User: This site on Rpp14/Pop5 family protein, from Candidatus Bathyarchaeota archaeon, sets a mixed problem: greasy helix side chains lie beside arginines, a histidine and the edge of a strand. A binder has to cover the grease without leaving the charges unanswered. The starting binder is a nanobody.
Target: MTHPRKRYLLLELDLDPQEPGDQKIMYTRLIKTLKDLFGEFGLAQIELRSIESKGNLMIVRCRRGREHMVRCAALMLAFMDGKPIKVRTLRVSGTLNSLKRFLNKGSI
Starting nanobody: QVQLVESGGGLVQAGGSLRLSCAASGYTFTIDVVGWFRQAPGKEREGVAAMDWEGSPGLYADSVKGRFTISRDKGKNTVYLQMDSLKPEDTATYYCAAEVTYPGSPPTYQWGQGTQVTVSS

Here is the predicted structure of the unmutated complex.
Amino acid sequence: MTHPRKRYLLLELDLDPQEPGDQKIMYTRLIKTLKDLFGEFGLAQIELRSIESKGNLMIVRCRRGREHMVRCAALMLAFMDGKPIKVRTLRVSGTLNSLKRFLNKGSI
Amino acid sequence: QVQLVESGGGLVQAGGSLRLSCAASGYTFTIDVVGWFRQAPGKEREGVAAMDWEGSPGLYADSVKGRFTISRDKGKNTVYLQMDSLKPEDTATYYCAAEVTYPGSPPTYQWGQGTQVTVSS
């Protein structure tokens, strides 16, 4: 029996200073995009979780083998709401700790 | 580094079909996700279709579901959009986009220059 494994994605958000939002709003948009594209069952298979955010960086977690679905949603999210909110995957990792150091350094 | 070049656009009558191609060229990159976007005059760019490079079923905007099909050929580094039962409202400039990874760098997005599709009634 194989244990489900998790993958962590470090996302960079191009937050608009003129329309201030936070990472929670962007996470909600990501969930909606995934639901719209993959349906409720598809979203459930991703097992998406918001883990940690700082500034314009956000760490999410998904089921191993589902990171491409999250990346597809991020690609399409940039243009689906009519305003370009760029969401870029900076790194994918099997461990949270390898990504946390990037949060401490900021988006650059 | 990576260049995305769309082709296959043109003028077609309503009910017709077109197949768009987007060839990725360059050295030393991997493709993770590909997609097609479109922008009609006076409108915002919208997503049309997307898929992961490893072959998961494609994702489609509701407006094109059942009429458009995204696919890719890994050997040619090419992504396709088969557009059937075309309607005048499909008239737009179509862009391909890919999430690519270069050695030693984080993934980034690359965009093509666009190809015009015009559907006459």
How does the nanobody meet this surface?

Advisor: No binding measurements stand behind this discussion; the structures and the outcomes are all computed. In the starting model, binder V33 (CDR1) lies against target R71, C72 and L75, while framework F37 and W111 reach F79. In CDR2, A50 meets M76, D52 meets H68 and L59 meets L37. In CDR3, E99 forms a salt bridge with R71, and Y109 covers L75 and V87 while its side chain hydrogen-bonds to the backbone of V87.

User: Take CDR1 first. What does D32->S do?

Advisor: It is predicted to be neutral, so the start remains the running best. D32 only grazes target R71, whereas S32 hydrogen-bonds to it. The pose also shifts: A50 gains C72 and S56 gains H68, but L59 loses L37 and binder E44 ends up near target D81. Those like charges may offset some of the gain.

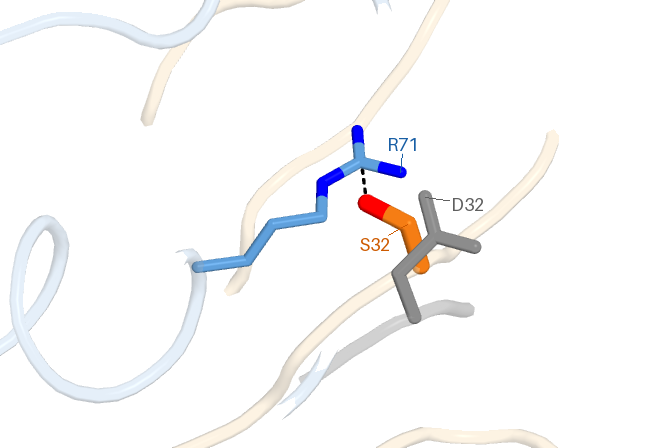
Close-up of D32->S near target R71, with the old side chain gray, the new one orange and the target blue. The close-ups each come from a single predicted structure, whose polar contacts are dashed; the description keeps to bonds found in a majority of the models.

User: The next design joins two CDR2 mutations, D52->N and E54->G, with P103->R in CDR3. What happens?

Advisor: The trio ranks worse and is dropped. In the running best, D52 sits against target H68, while E54 and P103 have no steady contact. The variant has no dependable modelled pose, so its new contacts can't be read. Losing the negative charge beside H68 may hurt, but the three mutations can't be separated.

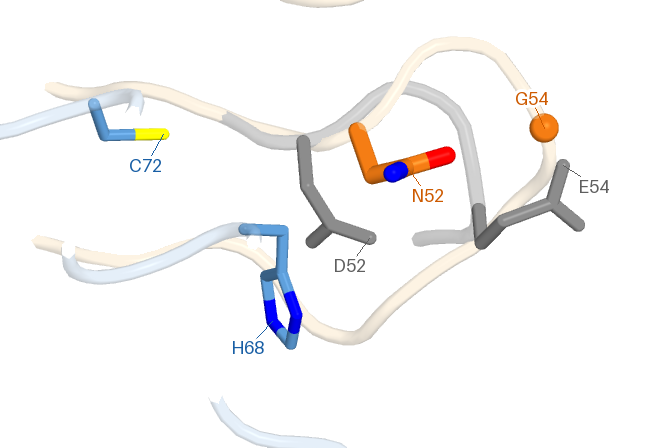
Close-up of D52->N and E54->G, with target H68 and C72.

User: What about D52->Y with A97->L and T108->I, the last two in CDR3?

Advisor: This design is predicted to impair binding, and the running best stands. D52 again gives up its place against H68; A97 and T108 had no steady target contact to lose. The model doesn't place this variant reliably either. All three side chains become bulkier, so crowding is a possible cause, though not one the contacts can confirm.

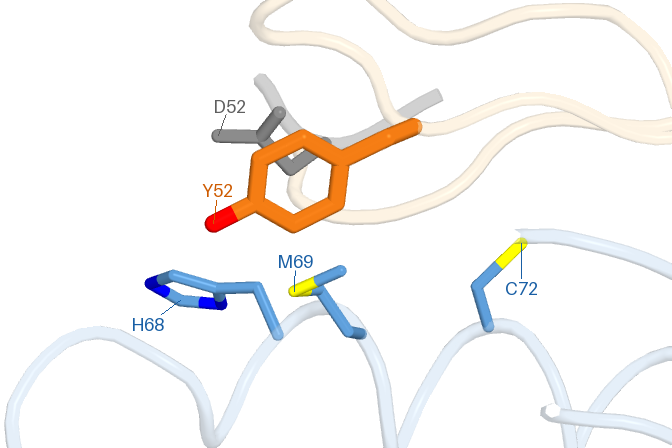
Close-up of D52->Y, with target H68, M69 and C72.

User: Now two CDR3 mutations together: P107->H and Y109->I?

Advisor: Together they are predicted to be deleterious, and neither is kept. P107 lightly meets target R88 and T89, while Y109 covers L75 and V87 and bonds to the V87 backbone. The variant's pose is too uncertain to show what replaces these contacts. Isoleucine has no side-chain hydroxyl to renew that hydrogen bond, which may be part of the loss.

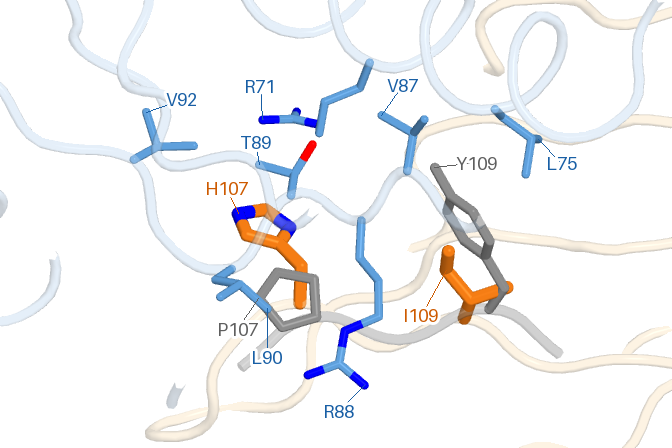
Close-up of P107->H and Y109->I, with target R71, L75, V87, R88, T89, L90 and V92.

User: And S56->D and G58->T in CDR2, combined with P103->R in CDR3?

Advisor: The combination ranks worse, leaving the running best unchanged. None of the three original residues has a steady target contact, and the variant lacks a trustworthy pose. The contacts therefore don't explain the result.

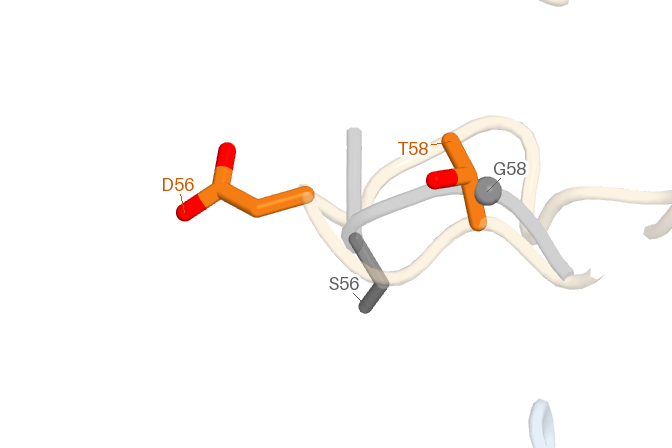
Close-up of S56->D and G58->T, laid onto the earlier design's pose, with no target residue near enough to draw.

User: Suppose L59->M in CDR2 is paired with Y109->T in CDR3?

Advisor: The modelled interaction gets weaker, so the pair is not carried forward. L59 rests on target L37, and Y109 covers L75 and V87 besides holding the V87 backbone. Threonine keeps a hydroxyl but loses the aromatic ring, which may cost greasy cover. With no firm pose for the variant, M59's share stays unknown.

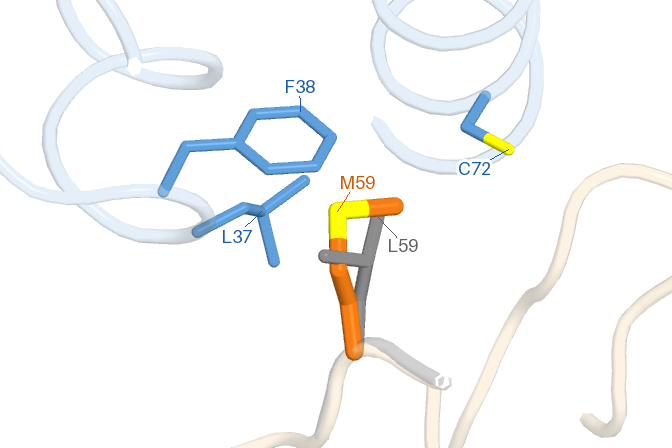
Close-up of L59->M, laid onto the earlier design's pose, with target L37, F38 and C72.

User: Next, D32->H in CDR1 and P106->F in CDR3?

Advisor: This pair ranks better and becomes the running best. H32 now lies against target R71, which D32 only grazed. F106 reaches L90, F102 and I108, where P106 had no steady contact. A large aromatic ring plausibly suits that greasy pocket of residues, but the pair was tested together, so the credit is shared.

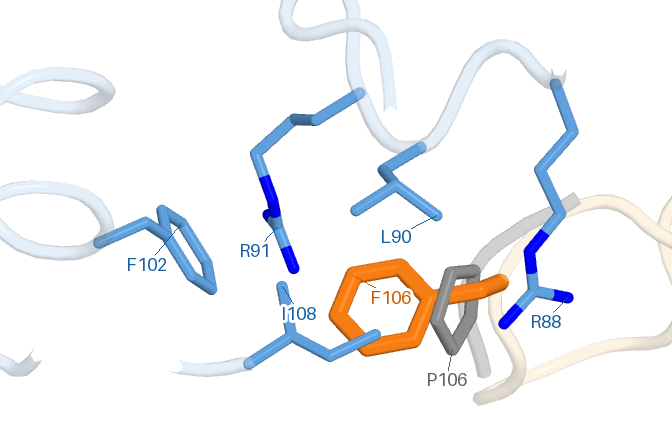
Close-up of P106->F, with target R88, L90, R91, F102 and I108.

User: On that background, what do D52->T and F106->W do?

Advisor: They are predicted to be damaging as a pair, and the running best keeps D52 and F106. T52 still touches target H68. W106 keeps L90 and F102 and gains R91, but loses I108, and the backbone of P107 loses its hydrogen bond to R88. Tryptophan's greater size may disturb the fit here, though D52->T could also contribute.

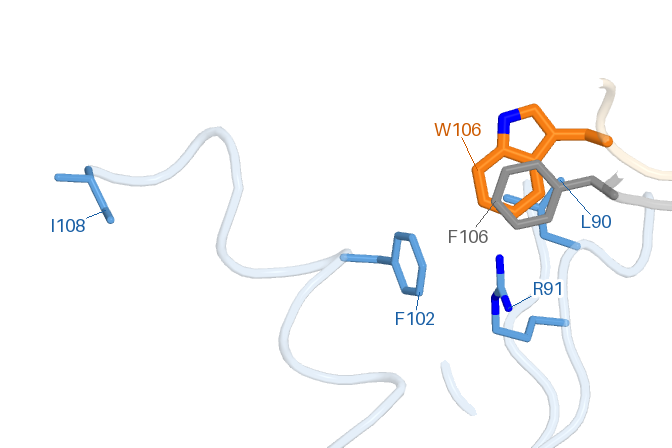
Close-up of F106->W, with target L90, R91, F102 and I108.

User: Then P57->V and G58->T in CDR2, with P107->S in CDR3?

Advisor: The trio is predicted to improve binding and is carried forward. V57 gains contact with target F38, H68, M69 and C72, while position 58 still has no steady contact. S107 gives up the P107 backbone bond to R88 but stays against L90, pairing with it backbone to backbone and also bonding to its backbone through the side chain. F106 gains R91 as well. Valine's greasy side chain and serine's polar one plausibly both help, but neither was isolated.

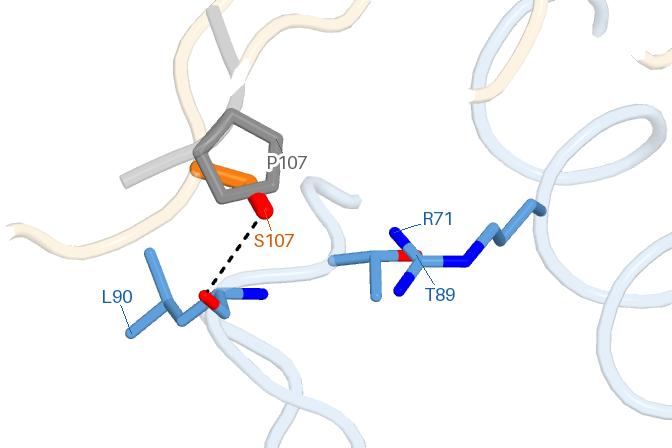
Close-up of P107->S, with target R71, T89 and L90.

User: What if G35->R in CDR1, A50->F in CDR2 and G104->N in CDR3 go in together?

Advisor: This design ranks far worse and is rejected. G35 sits lightly by target L75, A50 rests on M76, and G104 sits lightly by R91. The variant has no reliable pose. Each mutation swaps a small residue for a larger one, so lack of room is a reasonable inference, with the blame undivided.

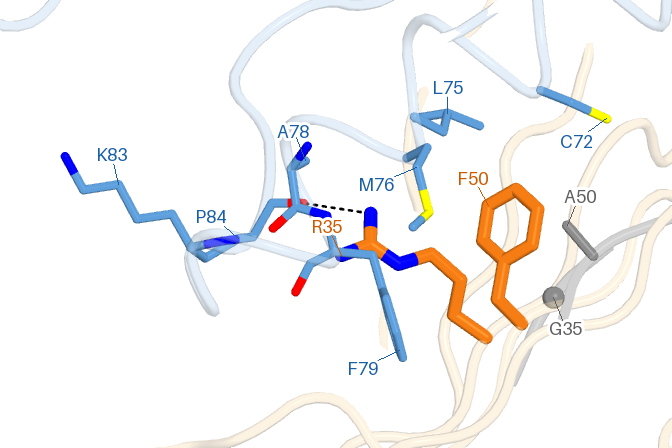
Close-up of A50->F and G35->R, with target C72, L75, M76, A78, F79, K83 and P84.

User: A single mutation in CDR1: V34->I?

Advisor: It is predicted to be beneficial, and I34 joins the running best. Being alone, it earns the credit. Yet its own contact hardly changes: both V34 and I34 only brush target L75. Elsewhere, binder E99 gains contact with T89. These small changes don't fully explain the improvement.

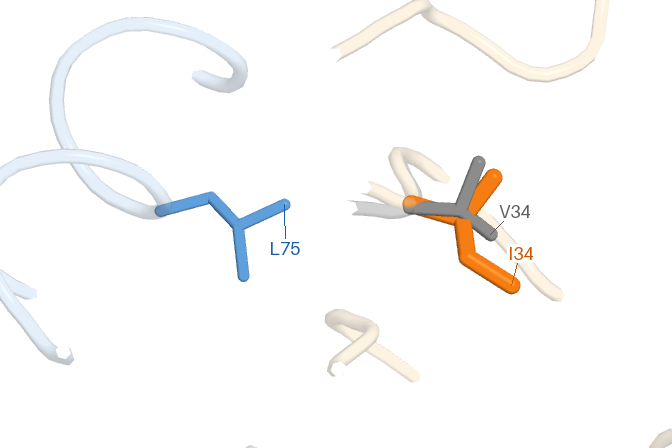
Close-up of V34->I, with target L75.

User: And Y102->P, alone in CDR3?

Advisor: It is predicted to be tolerated, with about the same rank, so the running best keeps Y102. Neither residue has a steady target contact. The S107 side chain loses its hydrogen bond to the L90 backbone, yet the rank hardly moves, so that bond may matter little by itself.

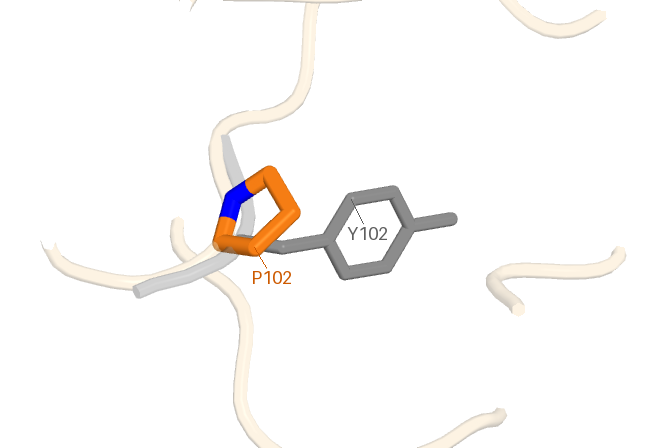
Close-up of Y102->P, with no target residue near enough to draw.

User: Y109->F removes just a hydroxyl. What follows?

Advisor: The modelled interaction gets much weaker, and Y109 stays. In the running best it covers target L75, A78 and R88, and its side chain bonds to the T89 backbone. F109 keeps L75 and R88 but loses A78 and that bond. F37 also loses M76 and M80, and the R45 side chain loses the F79 backbone. S56 bonding to H68 and L59 reaching M76 don't make up for this. The missing hydroxyl is the likely root.

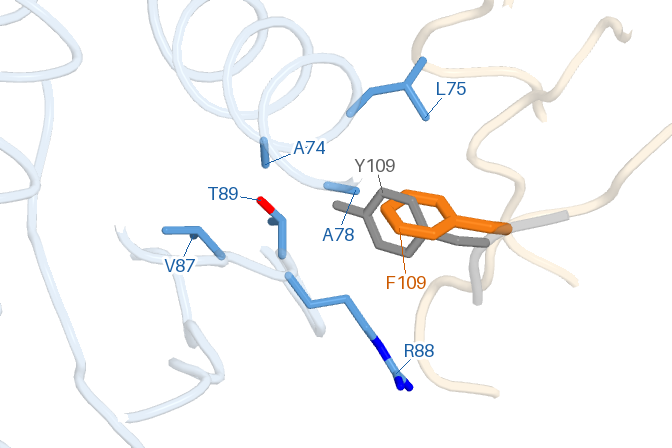
Close-up of Y109->F, with target A74, L75, A78, V87, R88 and T89.

User: And Y109->I, this time alone?

Advisor: It too is predicted to be strongly deleterious, so the running best is unchanged. I109 still meets L75 and R88, but A78 and the T89 backbone bond are gone. F37 loses M80, and R45 loses its bonds to the F79 and D81 backbones. Isoleucine lacks both ring and hydroxyl, a likely reason for the drop.

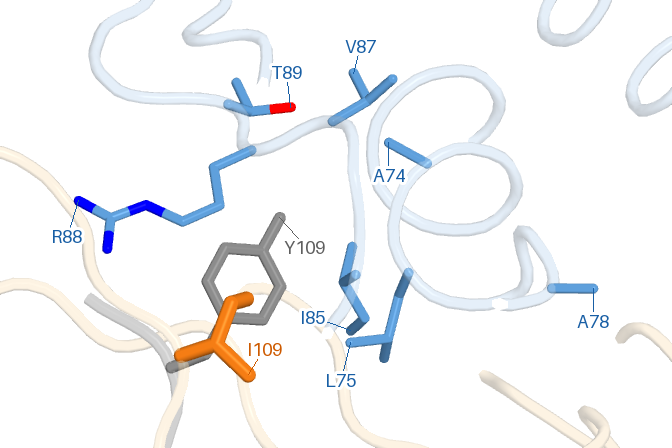
Close-up of Y109->I, with target A74, L75, A78, I85, V87, R88 and T89.

User: What about L59->F in CDR2 with F106->L and Y109->R in CDR3?

Advisor: The combination ranks worse and is set aside. F59 trades target F38 for M76 and M80 while keeping L37. L106 keeps most of F106's contacts but loses L10. R109 retains L75 and R88 and bonds to the V87 backbone instead of T89's. E99 gains a bond to the T89 backbone, but F37, E44 and R45 lose contacts. Placing R109 beside target R88 probably adds repulsion, though three mutations share the result.

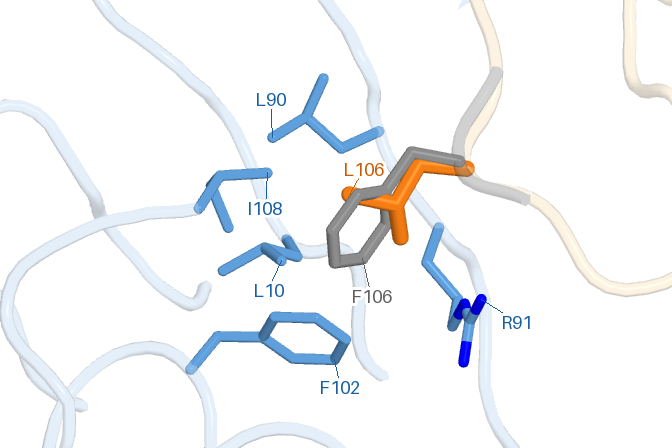
Close-up of F106->L, with target L10, L90, R91, F102 and I108.

User: Last, D52->S in CDR2 with A97->L and S107->T in CDR3?

Advisor: This design is predicted to impair binding, so the running best stands. S52 still touches H68, and T107 keeps its L90 contacts while adding a bond to the T89 backbone. L97 moves from brushing L75 to sitting against I85. The pose shifts: E54 gains H68, but F37 swaps M76 and M80 for P84, and E44 loses D81. The bulkier L97 may drive that shift, but no variant isolates it.

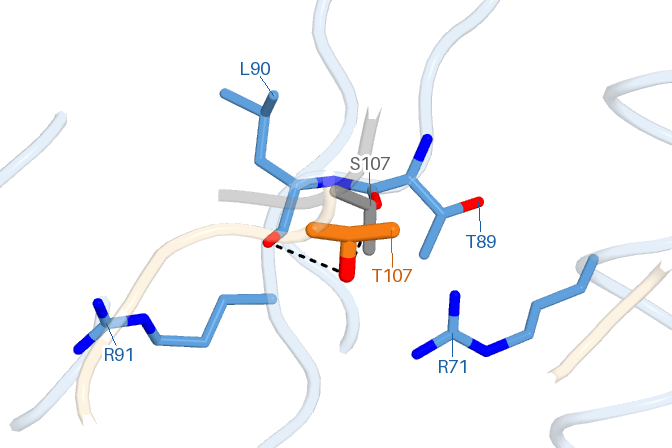
Close-up of S107->T, with target R71, T89, L90 and R91.

User: Which design finishes best, and what does this target want from a binder?

Advisor: The best design carries D32->H, V34->I, P57->V, G58->T, P106->F and P107->S, and ranks far better than the start.
Final nanobody: QVQLVESGGGLVQAGGSLRLSCAASGYTFTIHVIGWFRQAPGKEREGVAAMDWEGSVTLYADSVKGRFTISRDKGKNTVYLQMDSLKPEDTATYYCAAEVTYPGSFSTYQWGQGTQVTVSS

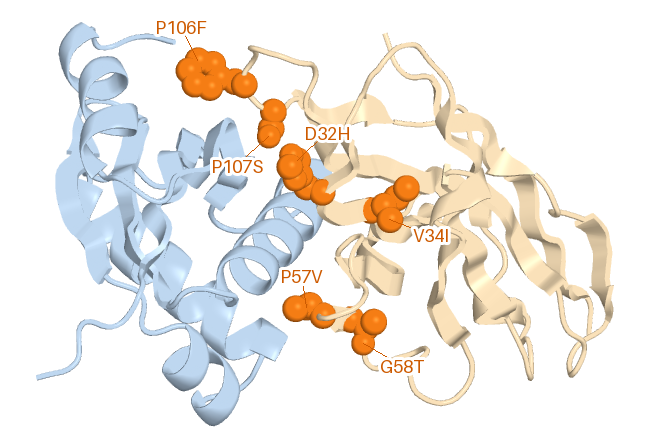
The whole final complex, with the target pale blue, the binder pale orange and the side chains that differ from the start shown as orange spheres.

The predictions favor tyrosine at 109 most clearly: its ring covers L75 and A78, its hydroxyl holds the strand backbone, and phenylalanine or isoleucine alone costs a great deal. At 106 they favor phenylalanine against L90, F102 and I108; tryptophan and leucine appear only in worse combinations, so the case against them is less certain. Serine at 107 suits the L90 strand edge, and valine at 57 suits the greasy patch around F38 and M69, though both arrived together.

Keep aspartate at 52 beside H68, since every replacement came in a worse design, always with other mutations. E99 answers R71's charge and was never varied, nor were F37, R45 and W111, which frame F79; keeping them is the cautious choice. Position 32 tolerates serine, and histidine came with a gain. Isoleucine at 34 helps by itself, for reasons the contacts leave open.

Avoid adding bulk at 35, 50 and 104 all at once, and be wary of leucine at 97 or arginine at 103, which appear only in worse combinations.